# Substitutions in an antibody Fv against a zinc ribbon domain-containing protein

The target is a zinc ribbon domain-containing protein from Solirubrobacterales.

Target sequence: MTMSDDDLHARRDALAARVADLTWDLGGLAYEMAIRDHFRLDVLVKRAAILQEADAELGEVERLLHMQETGTTGACRSCGAVHSRGAVFCWQCGAGLMEVQPAAP

Starting Fv, numbered sequentially along each chain: VH: QVQLQQSGSEMARPGASVKLPCKASGDSLTYYFMHWVKQRHGHGPEWIGNIEPEVDYTNYAEKFKNKVTLTVDRSSRTVYMHLSRLTSEDSAVYYCTRWPPAEDRFYWGQGTSLTVSS VL: DILMTQTPLSLPVSLGDQASISCRSSQNLLNSLGDTFLEWYLQRPGQSPKLLIYKVSNRASGVPDRFSGSGSGTDFTLKISRVEAEDLGIYYCFQPSHLPLTFGGGTKLEIK

Folding the sequences together gives this model.
Amino acid sequence: MTMSDDDLHARRDALAARVADLTWDLGGLAYEMAIRDHFRLDVLVKRAAILQEADAELGEVERLLHMQETGTTGACRSCGAVHSRGAVFCWQCGAGLMEVQPAAP
Amino acid sequence: QVQLQQSGSEMARPGASVKLPCKASGDSLTYYFMHWVKQRHGHGPEWIGNIEPEVDYTNYAEKFKNKVTLTVDRSSRTVYMHLSRLTSEDSAVYYCTRWPPAEDRFYWGQGTSLTVSS
Amino acid sequence: DILMTQTPLSLPVSLGDQASISCRSSQNLLNSLGDTFLEWYLQRPGQSPKLLIYKVSNRASGVPDRFSGSGSGTDFTLKISRVEAEDLGIYYCFQPSHLPLTFGGGTKLEIK
């Protein structure tokens, strides 16, 4: 199975919406804690970690989209997912990849 | 309009346990603290506690710490209030409520009427 | 815990009367933002509590202007300038600022 350019754009849009929602939620949580005079930094840090994980996934998808634009990609033999030339494992299915050498300058 | 969905009526025997659901609905909802309130017939409301459902962080009023446990089922986006070792004093209406930051007020479910009788 | 004491427990009125309900907190309700939060609710039989007033004196959306809230420190008042039949029920004050969150014991507004 191959993740198409349209699938990557759809996933980017979904992750961007999720990051926006998580950012808003973190602010709202902090606000409610302030109203209640009951700050729990450990709770805020746990919620921020959830946001950081989503943001990191968004960044990876955006990196893959950029690489499609520049032609510096390969495809996983197992699932067809697009990956960077230096990737060791498929980001989608976890299969091992052959390292792709860049074209000579 | 009601955006917190609760069951209408629940019945249980003394000594048993019960699990009361509260499901948030609507596309404008965010997951902040969900609060629970008990109101016995002829009595004023009492705050039971709250849960932050994404990380399962809970606070309980001291009176309820050994009676109530709040949990979440993230797949169904439902918060549950568990009541244990039921007595007739647990017969009450139980409300779930939440506080959207932009509105500076609580929004209430319609309540679940729990009857504990033999 | 902050105790919220309401007086009177029962307030008999005739329609058209002015009504006044008192709520006293056992300590100042100031939160860490420097705001004072106190809410008033009306509960009619068989219904969920309906918010009337928030932040001491602000009317909630759709609440008639015959309802007004006031107060500071530990002493708060709800006034109804002209009681109508739909205003009958039990009024609760509520502090939403300090865990555990606490309600007053209620004031029943009823016909003489």

All structures and binding effects here are model predictions, not experimental findings.

## Trial 1: heavy-chain p.Tyr32Gly/p.Pro101Val/p.Asp104Gly

Predicted affinity is lower than the starting design's. In CDR-H1, Tyr32 hydrogen-bonds to target Trp24 and rests on Asp25 and Gly28, whereas glycine only grazes the target. In CDR-H3, position 101 shifts from target Gly28 and Tyr31 to Ile35, and Gly104 loses the hydrogen bond to target Tyr31. No single substitution can be blamed.

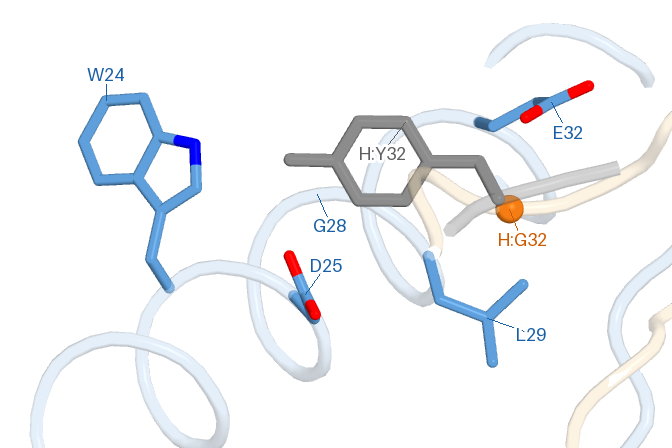
Heavy-chain p.Tyr32Gly, old side chain gray and new residue orange, with target Trp24, Asp25 and Gly28 in blue. Here and below, any dashes link polar atoms that lie close in one sampled model; the text goes by what most predictions agree on, which may be fewer bonds.

## Trial 2: heavy-chain p.Tyr32Gly/p.Asp104Gly, light-chain p.Ser97Thr

Predicted affinity is essentially unchanged, so the starting design stays. Neither glycine holds a contact, and threonine in CDR-L3 skims the target as serine does. Heavy-chain Thr30 gains a hydrogen bond to target Asp25, which may offset the losses.

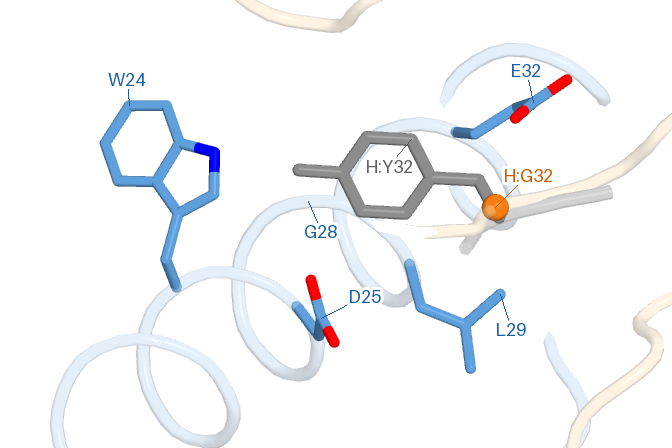
Heavy-chain p.Tyr32Gly beside target Trp24, Asp25 and Gly28.

## Trial 3: heavy-chain p.Tyr32Ser/p.Phe33Trp/p.Phe106Thr

This combination lowers predicted affinity. Phe33 in CDR-H1 covers target Leu29, Glu32 and Met33; tryptophan, although larger, keeps only Leu29. Heavy-chain Ser32 gives up the tyrosine's contacts, Thr106 in CDR-H3 leaves target Arg36, and heavy-chain His35 loses its hydrogen bond to target Glu32. Poorer aromatic packing is a plausible cause.

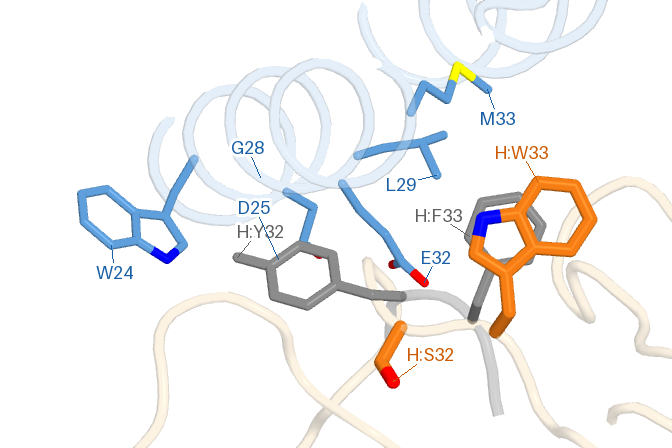
Heavy-chain p.Tyr32Ser/p.Phe33Trp with target Trp24, Leu29, Glu32 and Met33.

## Trial 4: heavy-chain p.Pro101Leu/p.Asp104Glu, light-chain p.Ser97Ala

Predicted affinity is much lower. Both original heavy-chain residues engage target Tyr31, while light-chain Ser97 is peripheral. The variant cannot be placed reliably, so contacts cannot explain the drop.

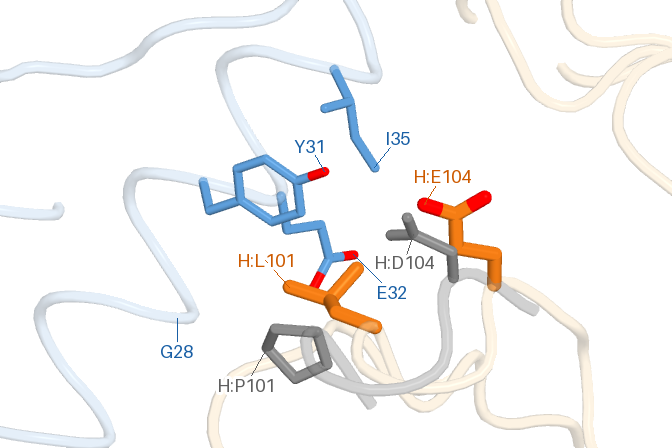
Heavy-chain p.Pro101Leu/p.Asp104Glu near target Gly28, Tyr31, Glu32 and Ile35.

## Trial 5: heavy-chain p.Phe33Val/p.Asp104Tyr, light-chain p.Leu101Ile

The result is far lower predicted affinity, with no dependable binding geometry. Valine may be too small to replace heavy-chain Phe33 against target Leu29 and Met33. However, the hydrogen-bonding heavy-chain Asp104 also changes, as does Leu101 in CDR-L3, near target Arg36.

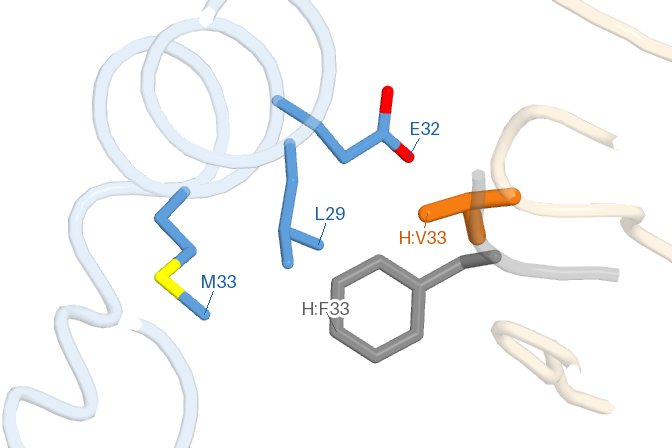
Heavy-chain p.Phe33Val with target Leu29, Glu32 and Met33.

## Trial 6: heavy-chain p.Phe106Pro

This substitution alone lowers predicted affinity. The phenyl ring lies against target Arg36, and proline makes no lasting contact. Heavy-chain Trp99 also releases target Ile35, and heavy-chain Asp104 loses its hydrogen bond, suggesting that position 106 supports the rest of CDR-H3.

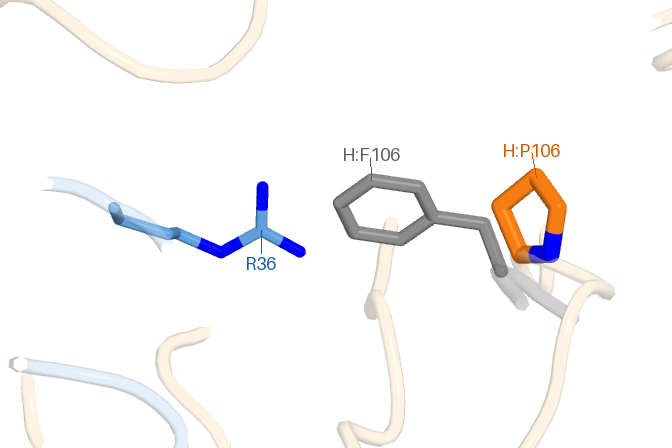
Heavy-chain p.Phe106Pro beside target Arg36.

## Trial 7: heavy-chain p.Trp99Phe/p.Pro101Met, light-chain p.Pro96Gly

Predicted affinity is higher, making this the best design so far. In CDR-H3, Phe99 gives up tryptophan's packing against target Glu32, Ile35 and Arg36, while the longer Met101 spans target Tyr31, Glu32 and Ile35. Gly96 in CDR-L3 keeps the backbone hydrogen bond to target Arg36.

New hydrogen bonds join the heavy-chain Pro100 backbone to target Arg36, light-chain Asn31 to the target Ile35 backbone, and light-chain His98 to target Asp37. Together, the substitutions may let the loops settle more closely.

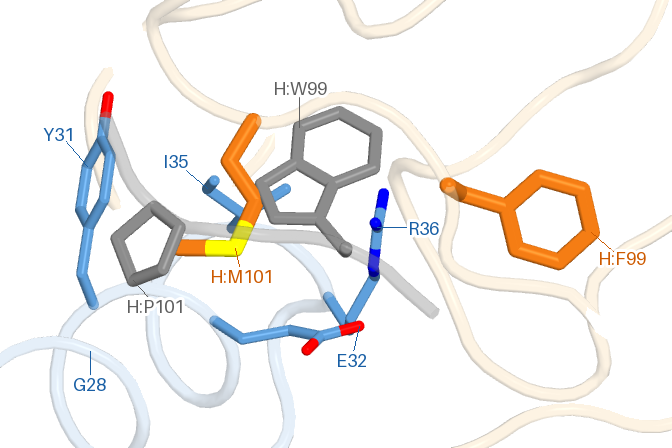
Heavy-chain p.Trp99Phe/p.Pro101Met with target Tyr31, Glu32, Ile35 and Arg36, the old binder overlaid on the new pose.

## Trial 8: heavy-chain p.Tyr32Gly/p.Glu54Leu/p.Met101Val

Predicted affinity is higher again, and all three substitutions carry forward. Leu54 in CDR-H2 keeps glutamate's contacts with target Arg47 and Ile50, perhaps suiting the nonpolar isoleucine better. Heavy-chain Gly32 vacates target Gly28, while heavy-chain Val101 meets target Trp24, Gly28 and Tyr31. Heavy-chain Phe99 takes over methionine's contacts with target Glu32 and Ile35, and heavy-chain Thr30 reaches target Leu22.

The same glycine and valine appear in the unfavorable first trial, so their value may depend on the accompanying residues.

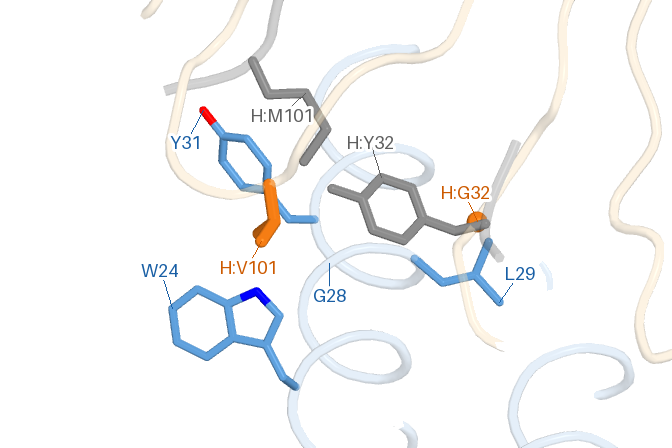
Heavy-chain p.Tyr32Gly/p.Met101Val with target Trp24, Gly28, Leu29 and Tyr31, the old binder overlaid on the new pose.

## Trial 9: light-chain p.Ser97Arg

Arginine gives higher predicted affinity and joins the best design so far. Serine merely brushes target Ile35, Arg36 and Asp37. The long, positive arginine lies against Asp37, in a target loop, and forms a salt bridge with it, which probably explains the gain.

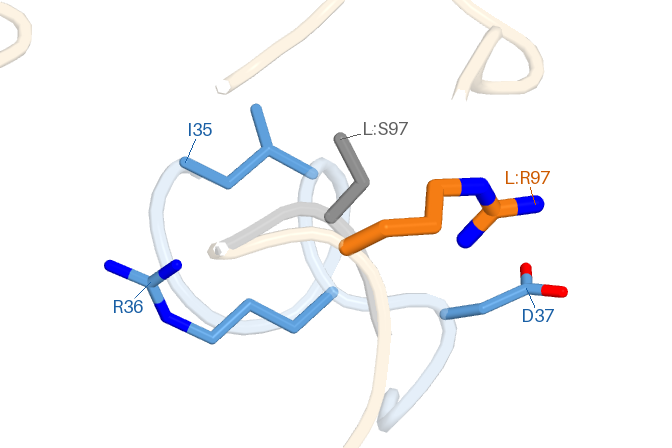
Light-chain p.Ser97Arg with target Ile35, Arg36 and Asp37.

## Trial 10: heavy-chain p.His35Gly/p.Leu54Pro/p.Val101Leu

Against the best design so far, predicted affinity is much lower. Glycine removes the CDR-H1 side chain that hydrogen-bonds to target Glu32, proline may distort CDR-H2, and leucine adds bulk near target Gly28. Without a trustworthy model of the complex, the cause stays open.

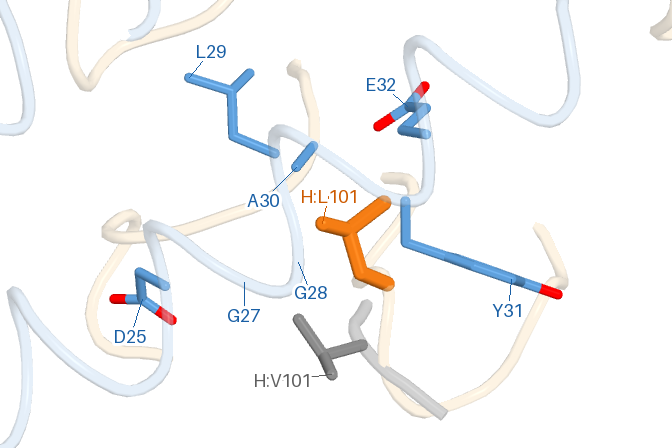
Heavy-chain p.Val101Leu near target Gly28, Tyr31 and Glu32, the variant overlaid on the earlier pose.

## Trial 11: heavy-chain p.Phe99Tyr/p.Asp104Val, light-chain p.Arg97Tyr

These substitutions sharply lower predicted affinity. Heavy-chain Tyr99 loses the packing against target Glu32 and Ile35. Heavy-chain Asp104, by now hydrogen-bonded to target Tyr31 again, becomes a valine with no stable contact. Light-chain Tyr97 hydrogen-bonds to target Asp37 but, being neutral, cannot keep the salt bridge. Each loss could contribute.

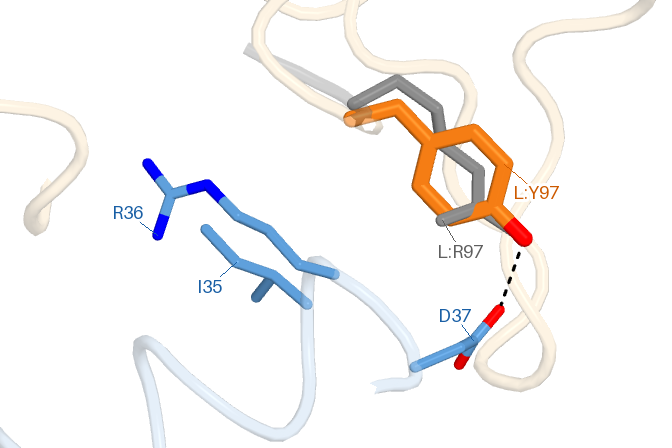
Light-chain p.Arg97Tyr with target Ile35, Arg36 and Asp37.

## Trial 12: heavy-chain p.Leu54Phe

Predicted affinity is far lower. Phenylalanine touches target Arg47 and Ile50 as leucine does, so its own contacts do not explain this. Heavy-chain Thr30, however, loses its packing against target Leu22 and its backbone hydrogen bond to target Arg47, suggesting that the ring displaces CDR-H1.

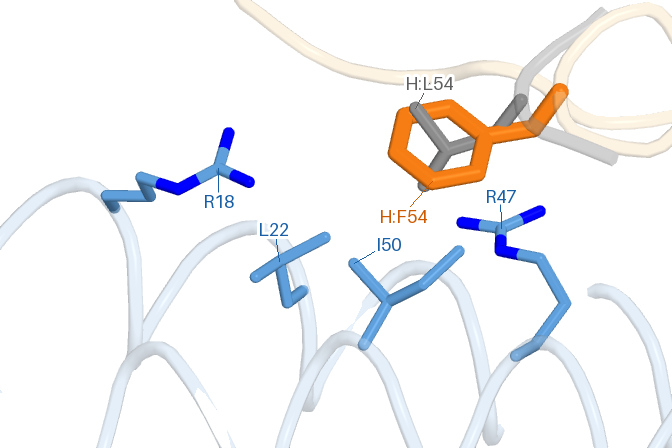
Heavy-chain p.Leu54Phe with target Arg18, Leu22, Arg47 and Ile50.

## Trial 13: light-chain p.Gly96Leu

Leucine here gives much lower predicted affinity. It keeps the backbone hydrogen bond to target Arg36 and adds packing against target Ile35. Yet despite new hydrogen bonds elsewhere, heavy-chain Thr30 loses target Leu22, heavy-chain Phe33 loses target Met33, and heavy-chain Tyr57 loses its bond to target His38. The added bulk may shift the whole interface.

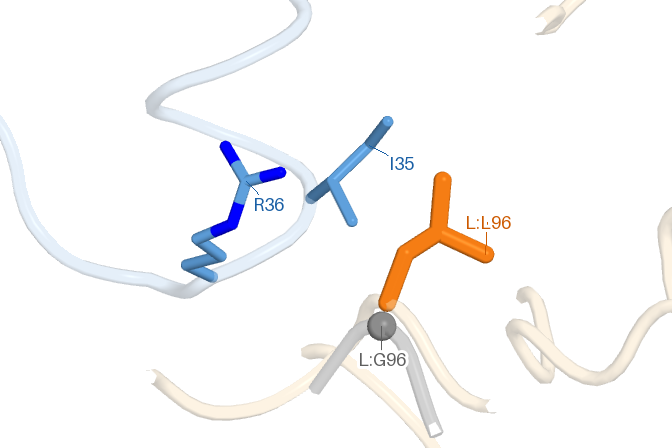
Light-chain p.Gly96Leu beside target Ile35 and Arg36.

## Trial 14: heavy-chain p.Tyr31Arg/p.Leu54Lys/p.Phe99Trp

Predicted affinity is much lower, and no reliable complex emerges. Heavy-chain Tyr31 only skims target Asp25, but the other replaced residues are packed into the interface. Lysine might repel target Arg47, or tryptophan might no longer fit beside target Glu32 and Ile35; both ideas are conjecture.

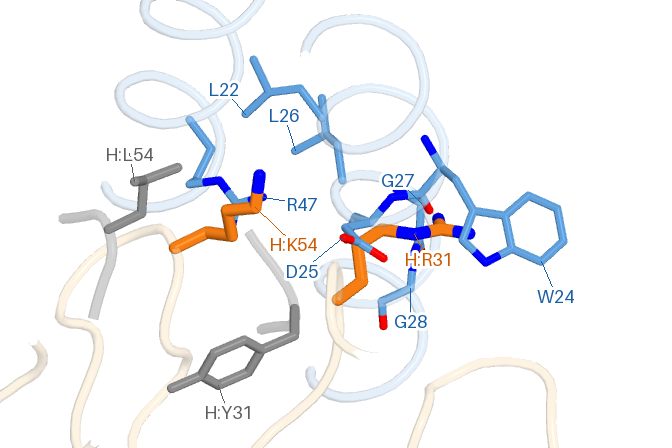
Heavy-chain p.Tyr31Arg/p.Leu54Lys near target Leu22, Asp25 and Arg47, the variant overlaid on the earlier pose.

## Trial 15: heavy-chain p.Phe106Gln

With glutamine, predicted affinity is lower. The phenyl ring's contact with target Arg36 disappears, and heavy-chain Phe99 loses its packing against target Glu32 and Ile35. As with proline, removing this ring seems to unsettle CDR-H3.

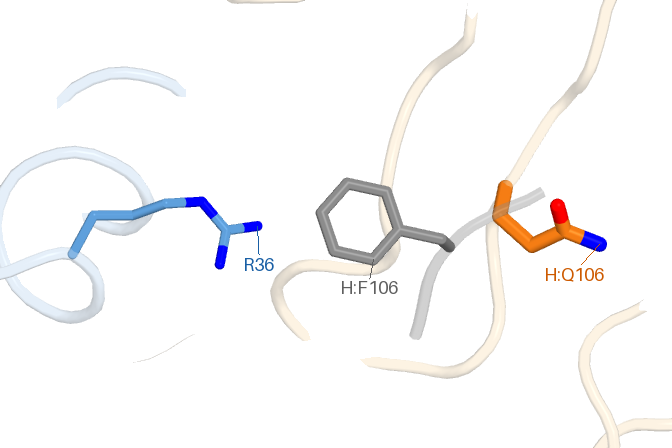
Heavy-chain p.Phe106Gln beside target Arg36.

## The resulting design

The overall best comes from trial 9, with far higher predicted affinity than the start. It carries heavy-chain p.Tyr32Gly/p.Glu54Leu/p.Trp99Phe/p.Pro101Val and light-chain p.Pro96Gly/p.Ser97Arg.

Final sequence: VH: QVQLQQSGSEMARPGASVKLPCKASGDSLTYGFMHWVKQRHGHGPEWIGNIEPLVDYTNYAEKFKNKVTLTVDRSSRTVYMHLSRLTSEDSAVYYCTRFPVAEDRFYWGQGTSLTVSS VL: DILMTQTPLSLPVSLGDQASISCRSSQNLLNSLGDTFLEWYLQRPGQSPKLLIYKVSNRASGVPDRFSGSGSGTDFTLKISRVEAEDLGIYYCFQGRHLPLTFGGGTKLEIK

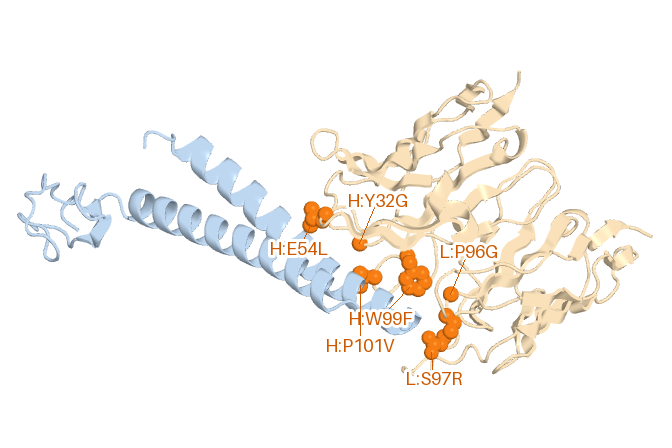
The final complex, target pale blue and binder pale orange, with substituted side chains as orange spheres.

## What this target wants from a binder

The predictions favor aromatic packing along the target's helical surface: heavy-chain Phe33 on target Leu29 and Met33, heavy-chain Phe99 on target Glu32 and Ile35, and heavy-chain Phe106 on target Arg36. Polar anchors accompany it, with heavy-chain His35, Glu52 and Tyr57 bonding to target Glu32, Arg47 and His38, respectively.

The clearest individual gain comes from a long, positive side chain at light-chain 97, facing target Asp37. Modestly sized nonpolar residues at heavy-chain 54 and 101, and glycines at heavy-chain 32 and light-chain 96, are favored as parts of combinations.

The predictions disfavor extra bulk at heavy-chain 54 or light-chain 96, even when local contacts survive, and the loss of the ring at heavy-chain 106.